The target was bacterial gluconokinase, with this sequence: MITIVMGVSGSGKSTIGEGLATRLGIPFIDGDSLHPQANRDKMAQGIPLDDTDRQPWLEAIVAEMDRHRADGRSLVLACSALKKRYRDFLRQGHDDVRFVYLHGSRDLLAARLGHRSGHFFNPALLDSQLATLEEPSRDEAFWVDIGDSPTDTIETVIRSGCAQARGAASR

The starting minibinder had this sequence: SIEPLSDFEMLEYSEVLAQQAESADELLRIIEEEWGVPDQKAAALKIYEENYDTWKANFEKRAQ

Folding the sequences together gives this model.
Amino acid sequence: MITIVMGVSGSGKSTIGEGLATRLGIPFIDGDSLHPQANRDKMAQGIPLDDTDRQPWLEAIVAEMDRHRADGRSLVLACSALKKRYRDFLRQGHDDVRFVYLHGSRDLLAARLGHRSGHFFNPALLDSQLATLEEPSRDEAFWVDIGDSPTDTIETVIRSGCAQARGAASR
Amino acid sequence: SIEPLSDFEMLEYSEVLAQQAESADELLRIIEEEWGVPDQKAAALKIYEENYDTWKANFEKRAQ
Repeated sequence: MITIVMGVSGSGKSTIGEGLATRLGIPFIDGDSLHPQANRDKMAQGIPLDDTDRQPWLEAIVAEMDRHRADGRSLVLACSALKKRYRDFLRQGHDDVRFVYLHGSRDLLAARLGHRSGHFFNPALLDSQLATLEEPSRDEAFWVDIGDSPTDTIETVIRSGCAQARGAASR
Repeated sequence: SIEPLSDFEMLEYSEVLAQQAESADELLRIIEEEWGVPDQKAAALKIYEENYDTWKANFEKRAQ
């Protein structure tokens, strides 16, 4: 089983994803670590990434998912996965992929990124991601509100069946 | 509580700040004073150092 923890910046993808993986004793991968150097270079030059730039990144994520499938291992993956076509590509027609959507209001997300009254984290990145986001349907993903503690959120995800340790159940 | 950015998200956010700053010195000041995730300021400063030449060249073009 591969669990993809998705959402915008500030939703807690790494916090929830690492905690979930630790609780289940399975590996965690931050999908952002798989961006090719060409994407990092383009971003540093102030040139926005497009879908052509994202394709090799999505392919690298799928390669990691396939490696874990080949070893019979479960995986927790953090990936923003903001567009439906990205989620469809990551699923690759497999039935072993589960999306967990970390949902929150803009105000809560901005506060989680350090935005404060009279002081600011600049919200432009968050607002760009919210504008890009194609929210998954309730059938596509298990929705979790980020107002709960990380511990409560992790327990909720485990109880939903969206993430499981893969034991010797194949016997 | 304050949620960390990923390494790639820190680069994305630093570029947003670079687009709004008027100089490399102003960008550094913004990172030092306005970075809202305290445990990540050192990583943000490293990104600034790694991209300094690119951003400085862009600032010089924009000042034309």

Every structure and binding effect described here was predicted by computation, and none was measured.

## Positions 3 and 34

Let's begin with two mutations in the binder, E to W at position 3 and E to Q at position 34. Computed binding went down. From its loop, binder E3 had rested against target G10, G12 and R112, with a hydrogen bond to T15 and both a backbone hydrogen bond and a salt bridge to R112. Binder E34, in helix 2, had only grazed target F120.

Tryptophan cannot form that salt bridge, which may explain the loss, but the mutant could not be placed reliably on the target. The starting design stayed.

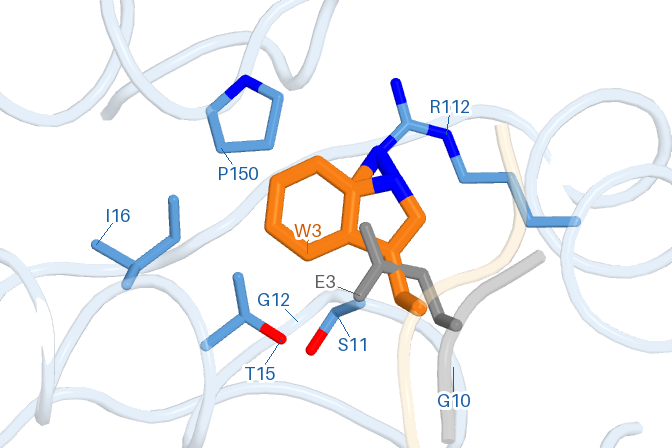
E to W at position 3 near target G10, G12, T15 and R112, with the old side chain gray, the new one orange and target residues blue. These views use one predicted model apiece and draw its polar contacts as dashes; a bond that most other predictions lack is treated as absent in the text.

## Position 54

On its own, T to K at position 54 was predicted to impair binding. The threonine, in helix 3, had made only glancing contact with target A44 and Q45. With no dependable model of the mutant complex, the contacts offered no explanation, and the starting design remained the best so far.

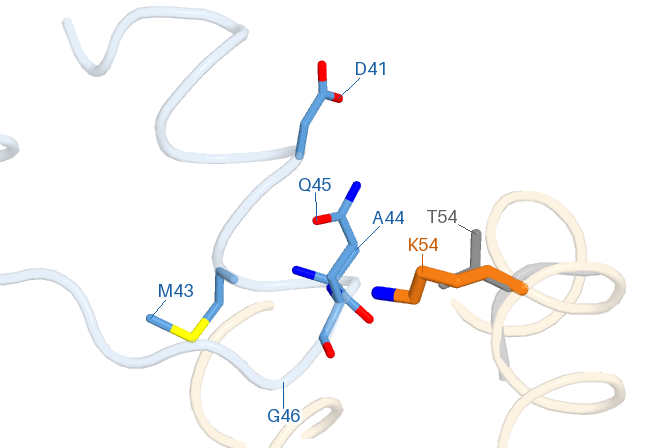
T to K at position 54, laid onto the earlier design's pose, near target A44, Q45 and G46.

## Positions 15 and 54

Now take that same T to K at position 54 together with E to A at position 15. Computed binding went up sharply. In helix 1, binder E15 had touched only target G46, whereas alanine nestled among M43, G46, I47 and P48. Binder A18 and Q19 also reached target G46, V16 met target L125, and K54 lay against target Q45, although binder L5 and S6 lost contacts.

Since the lysine alone had been unfavorable, the difference pointed to the alanine. Removing a long, charged side chain probably let the helix settle against this largely nonpolar target loop. Both mutations were carried forward.

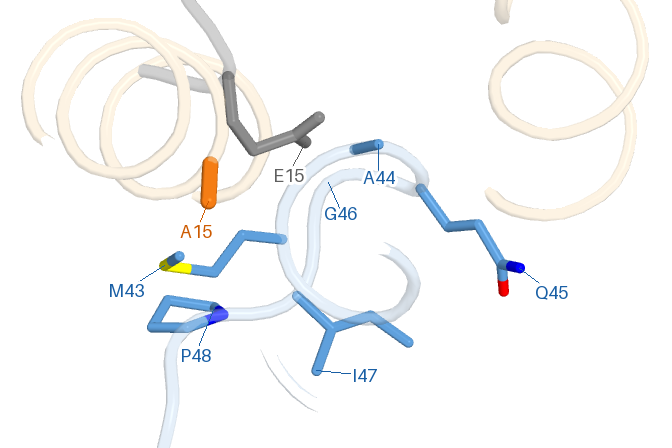
E to A at position 15, with target M43, G46, I47 and P48.

## Position 35

The next mutation, W to V at position 35, was predicted to improve binding. Neither side chain at this loop position kept a steady contact with the target, so the effect was presumably indirect. Elsewhere, binder I2 picked up target G114 and binder L5 picked up target L113 and L125, while binder A15 and V37 let go of target I47 and L113, respectively. Perhaps the smaller residue allowed the binder to seat differently. This mutant became the best design so far.

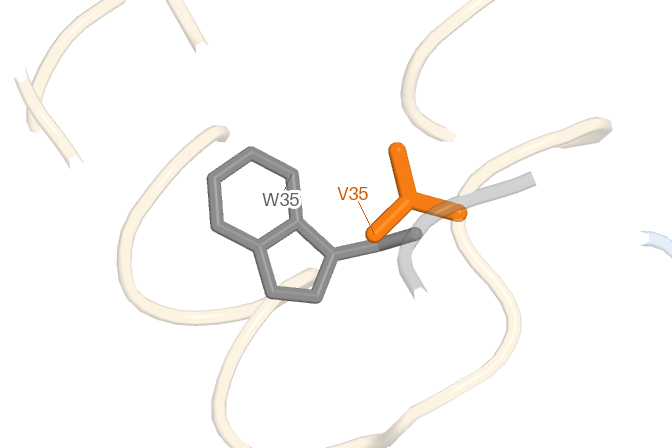
W to V at position 35, with no target residue close enough to be drawn.

## Positions 8 and 30

What about F to W at position 8 with I to S at position 30? The predicted effect was strongly negative. Binder F8, in helix 1, had sat among target D32, H35, R40 and M43. Tryptophan kept those neighbors and added N39 and L49, but binder L5 and V16 both lost target L125. In helix 2, serine gave up the isoleucine's faint contact with target N122.

The larger ring may have displaced the helix, or serine may have loosened the binder's own packing. Neither mutation was kept.

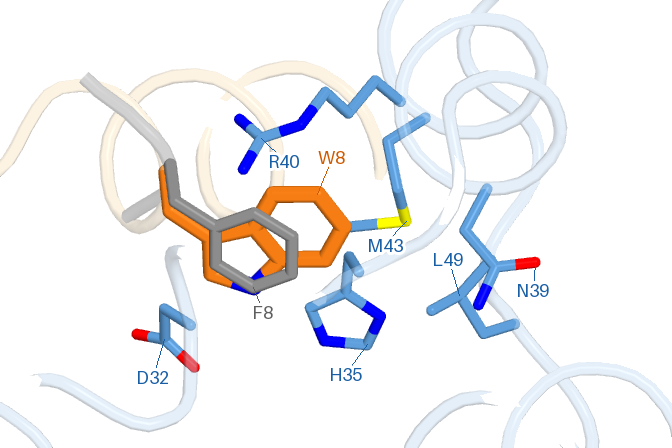
F to W at position 8, among target D32, H35, N39, R40, M43 and L49.

## Positions 8 and 12

Pairing F to A at position 8 with E to F at position 12 was predicted to weaken binding greatly. Alanine retained target D32 and M43 but no longer reached H35 or R40. One helical turn along, binder E12 had touched target M43 and L125 and hydrogen-bonded to Q129. Phenylalanine lost that bond and lay against target G46, P48 and L125.

The whole binder shifted, and its A15 left target M43 and G46. Moving the bulky ring along the helix plausibly spoiled the fit, and the pair was dropped.

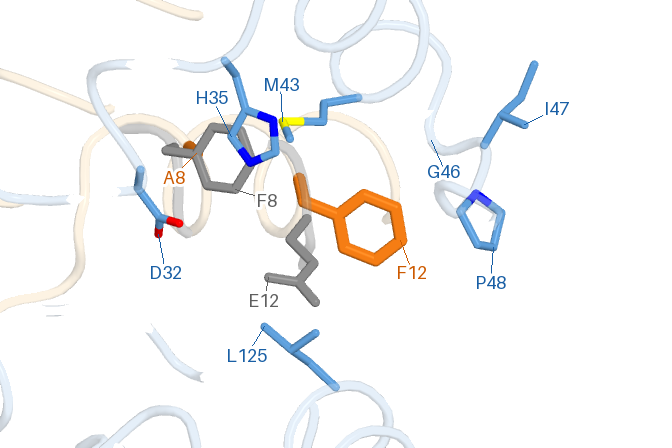
E to F at position 12 and F to A at position 8, with target D32, H35, M43, P48 and L125.

## Position 11

With L to A at position 11, computed binding went down. This helix 1 leucine had covered target R40, M43 and A44, and alanine reached only M43. Binder L5 and V16 also slipped off target L125. The likely lesson was that this stretch of target helix favored a nonpolar side chain long enough to span it. Leucine stayed.

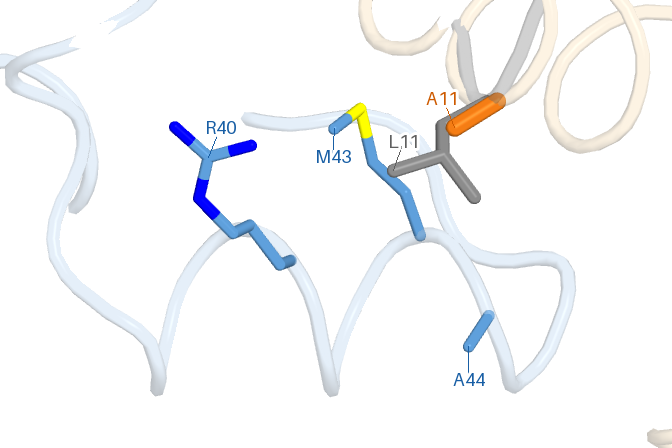
L to A at position 11, facing target R40, M43 and A44.

## Position 16

Changing V to M at position 16 was predicted to be neutral. From helix 1, valine had contacted target A124 and L125, and methionine extended that reach to P48 and S128. Notice that a wider footprint brought no clear gain, possibly because holding a flexible side chain still has its own cost. The best design so far kept valine.

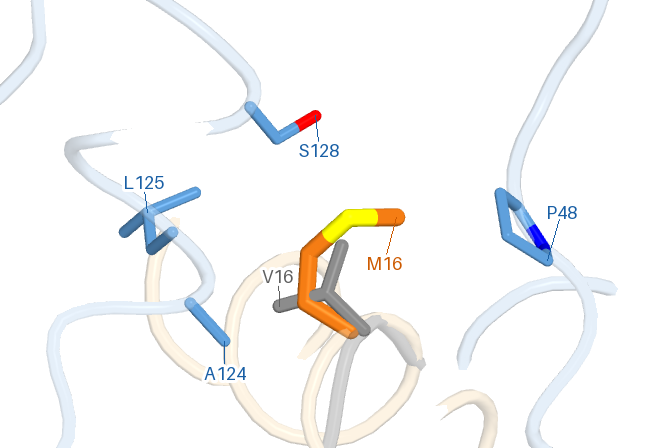
V to M at position 16, with target P48, A124, L125 and S128.

## Positions 9 and 20

Two helix 1 mutations came next, E to Q at position 9 and Q to M at position 20, and computed binding hardly moved. Binder Q9 preserved the hydrogen bond to target S9, suggesting that this bond needed no charge. Binder M20 replaced a hydrogen bond to target N122 with simple packing. Elsewhere, binder E12 lost target L125 and Q129, while binder G36 gained a backbone hydrogen bond with target F120. Gains and losses may have balanced, and the mutant was set aside.

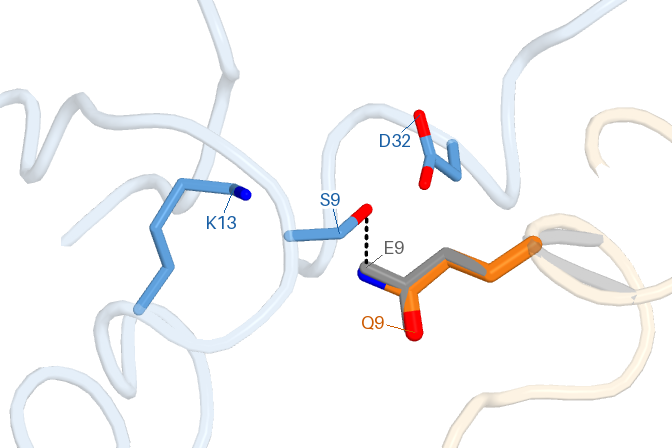
E to Q at position 9, near target S9, K13 and D32.

## Position 17

For L to Q at position 17, the predicted effect was large and negative. The leucine, in helix 1, had leaned on target N122, while glutamine touched A124 instead. Along the same helix, binder E12 lost its hydrogen bond to target Q129, binder Y13 lost its bond to the backbone of target N122, and binder V16 left target L125. Such widespread changes suggested that the nonpolar leucine helped hold the helix in position, and it was retained.

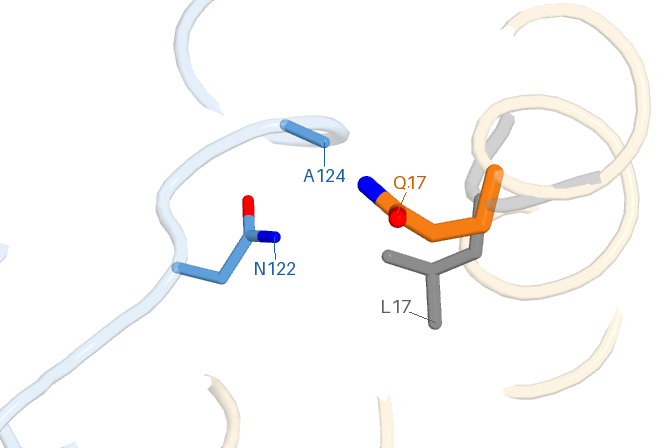
L to Q at position 17, beside target N122 and A124.

## Positions 51 and 58

Over in helix 3, N to L at position 51 and N to M at position 58 were together predicted to be deleterious. Little changed locally: binder residue 51 still met target A44, and residue 58 still brushed target Q45, now with G46 as well. Farther away, binder E12 lost its hydrogen bond to target Q129, and binder Q20 and E34 each lost one to target N122. Those distant losses may have mattered, though the local contacts did not explain them. Both asparagines stayed.

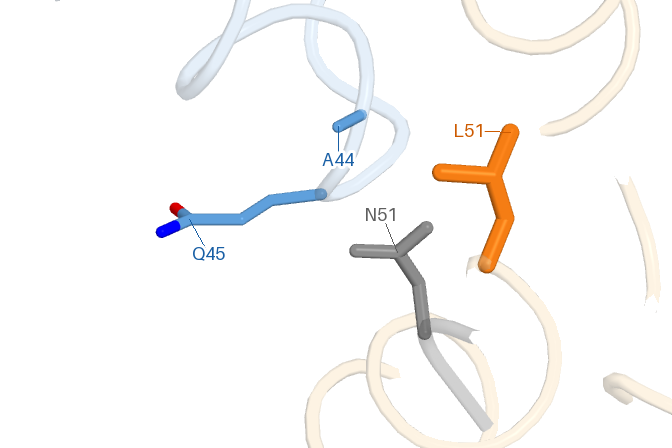
N to L at position 51, next to target A44 and Q45.

## Positions 8 and 33

The mutant with F to R at position 8 and E to I at position 33 was predicted to impair binding severely. Its placement on the target was too uncertain to read contacts from. Binder E33, in helix 2, had merely skimmed target F120, whereas F8 had fitted against target D32, H35, R40 and M43.

You might expect arginine to pair with target D32, but it would also bring positive charge near R40 and remove a ring from beside M43. That could explain the result, although position 33 may have contributed. Neither mutation went forward.

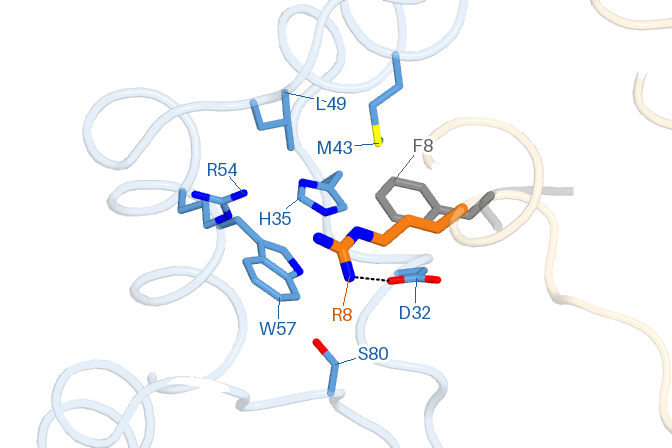
F to R at position 8, with target D32, H35, M43, L49, R54 and W57.

## Positions 34 and 54

Combining E to Q at position 34 with K to E at position 54 left computed binding about the same. Binder Q34 lost the glutamate's contact with target F120 but kept both hydrogen bonds to N122, one of them between backbones. Binder E54 rested on target Q45 just as lysine had. Neither site seemed to depend much on charge, which made sense with uncharged partners. The best design so far was unchanged.

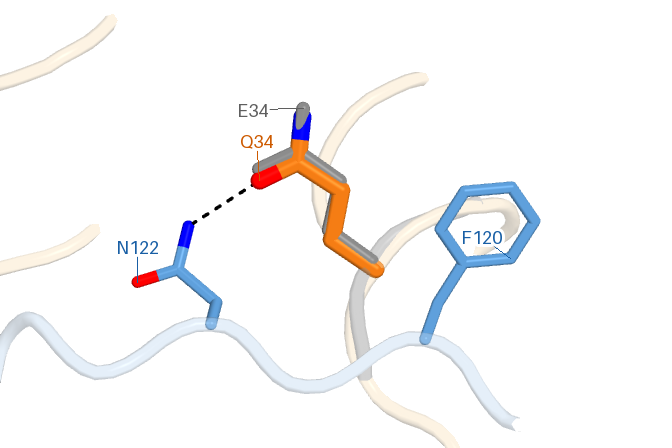
E to Q at position 34, with target F120 and N122.

## Position 15

The predicted effect of A to L at position 15 was neutral. Alanine had contacted target M43, G46 and P48, and leucine traded M43 for I47. Nearby, binder A18 lost target G46, and binder Q19 lost both target G46 and P48. A larger nonpolar residue was apparently tolerated here, perhaps because its own packing made up for what its neighbors gave up. Alanine remained.

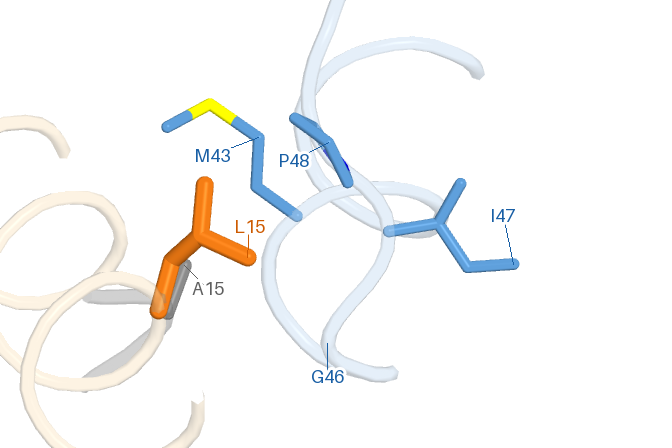
A to L at position 15, against target M43, G46, I47 and P48.

## Positions 19 and 55

Then came Q to S at position 19 with W to I at position 55, a pair predicted to strengthen binding greatly. In helix 1, serine kept the contact with target P48 but lost the glutamine's hydrogen bond to the G46 backbone. In helix 3, tryptophan had covered target A44, Q45 and G46 and hydrogen-bonded to the backbones of the first two, while isoleucine touched only Q45.

The added contacts lay elsewhere: binder A15 with target I47, binder V16 with target S128, and a backbone hydrogen bond between binder G36 and target F120. Binder Q20, meanwhile, lost its bond to target N122. Smaller side chains may have allowed a better overall fit, though neither mutation could be credited alone. Both entered the best design so far.

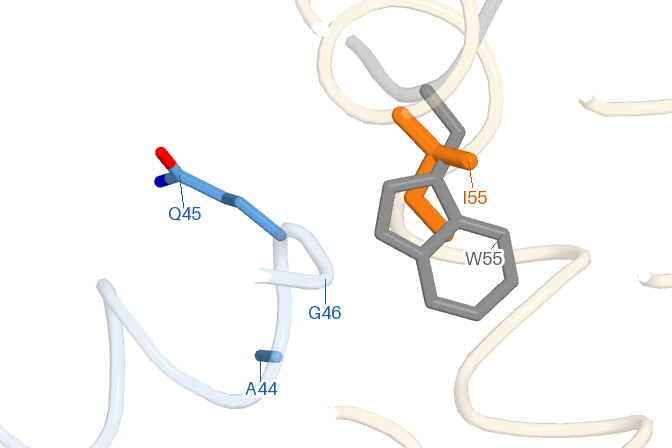
W to I at position 55, beside target A44, Q45 and G46.

## Position 39

On that background, D to G at position 39 was predicted to be neutral. Neither residue at this helix 3 site made lasting contact with the target, which probably explained the indifference. The backbone hydrogen bond between binder G36 and target F120 disappeared at no evident cost. Aspartate was kept.

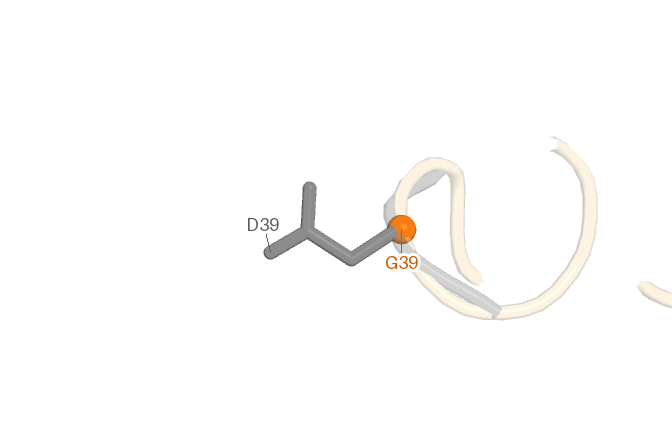
D to G at position 39, with no target residue near enough to appear.

## Position 34

Made by itself, E to Q at position 34 left computed binding essentially level. Again, glutamine held both hydrogen bonds to target N122 and gave up contact with F120. Think back to the first mutant: this result made the tryptophan at binder position 3 the likelier cause of that loss, although the surrounding design had since changed. The glutamine was not adopted.

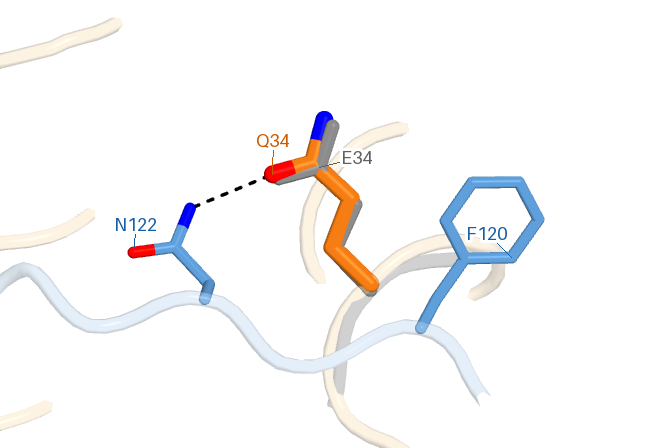
E to Q at position 34, alongside target F120 and N122.

## Positions 16 and 20

Together, V to A at position 16 and Q to E at position 20 had no clear predicted effect. Alanine stayed on target A124 and exchanged S128 for L125. Binder Q20 had only grazed target A124, whereas glutamate sat against it and hydrogen-bonded to N122. That gain may have been offset at binder E12, which lost target L125 and Q129 and came close to the like charge of D32. This pair was not carried forward.

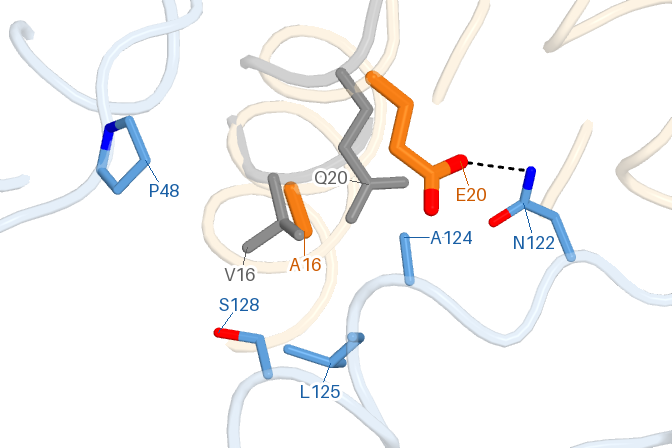
V to A at position 16 and Q to E at position 20, with target N122, A124, L125 and S128.

## What this target wants

The best design overall was the mutant that introduced S19 and I55, on top of A15, V35 and K54. Its computed binding was far above that of the start, and its interface was predicted with confidence.

Here is its sequence: SIEPLSDFEMLEYSAVLASQAESADELLRIIEEEVGVPDQKAAALKIYEENYDKIKANFEKRAQ

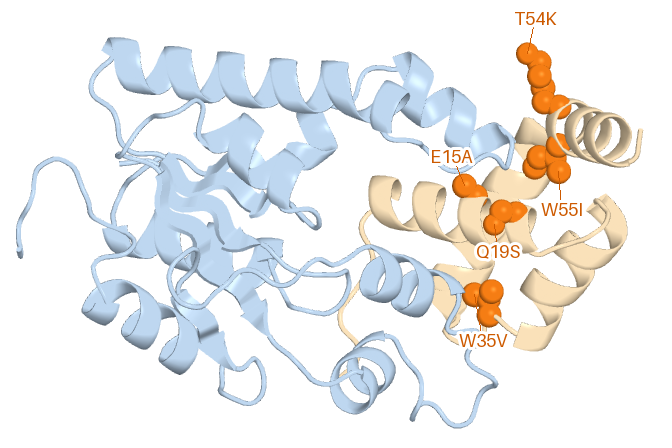
The whole final complex, with the target pale blue, the binder pale orange and side chains that differ from the start as orange spheres.

So what did the predictions favor? Helix 1 carried most of the interface. It did best with phenylalanine at position 8 against target D32, H35 and M43, leucine at 11 across target R40, M43 and A44, and leucine at 17 beside target N122. Position 15 favored a nonpolar residue, alanine or leucine, against the target loop from G46 to P48, and position 16 accepted nonpolar residues of several sizes. Less bulk was favored at position 35, and at 19 and 55 taken together.

Polar contacts surrounded that packing: binder E3 with target R112, binder E9 with target S9, binder E12 with target Q129, and binder Y13 and E34 with target N122. The charge looked dispensable at binder positions 9 and 34, but probably worth keeping at 3.

The predictions argued against glutamate at binder position 15, a polar residue such as glutamine at 17, and shortening the leucine at 11. They also disfavored every replacement tried for binder F8, though each came with a second mutation. Above all, they favored side chains that seemed to let the whole binder settle onto the target, even at the price of a few local contacts.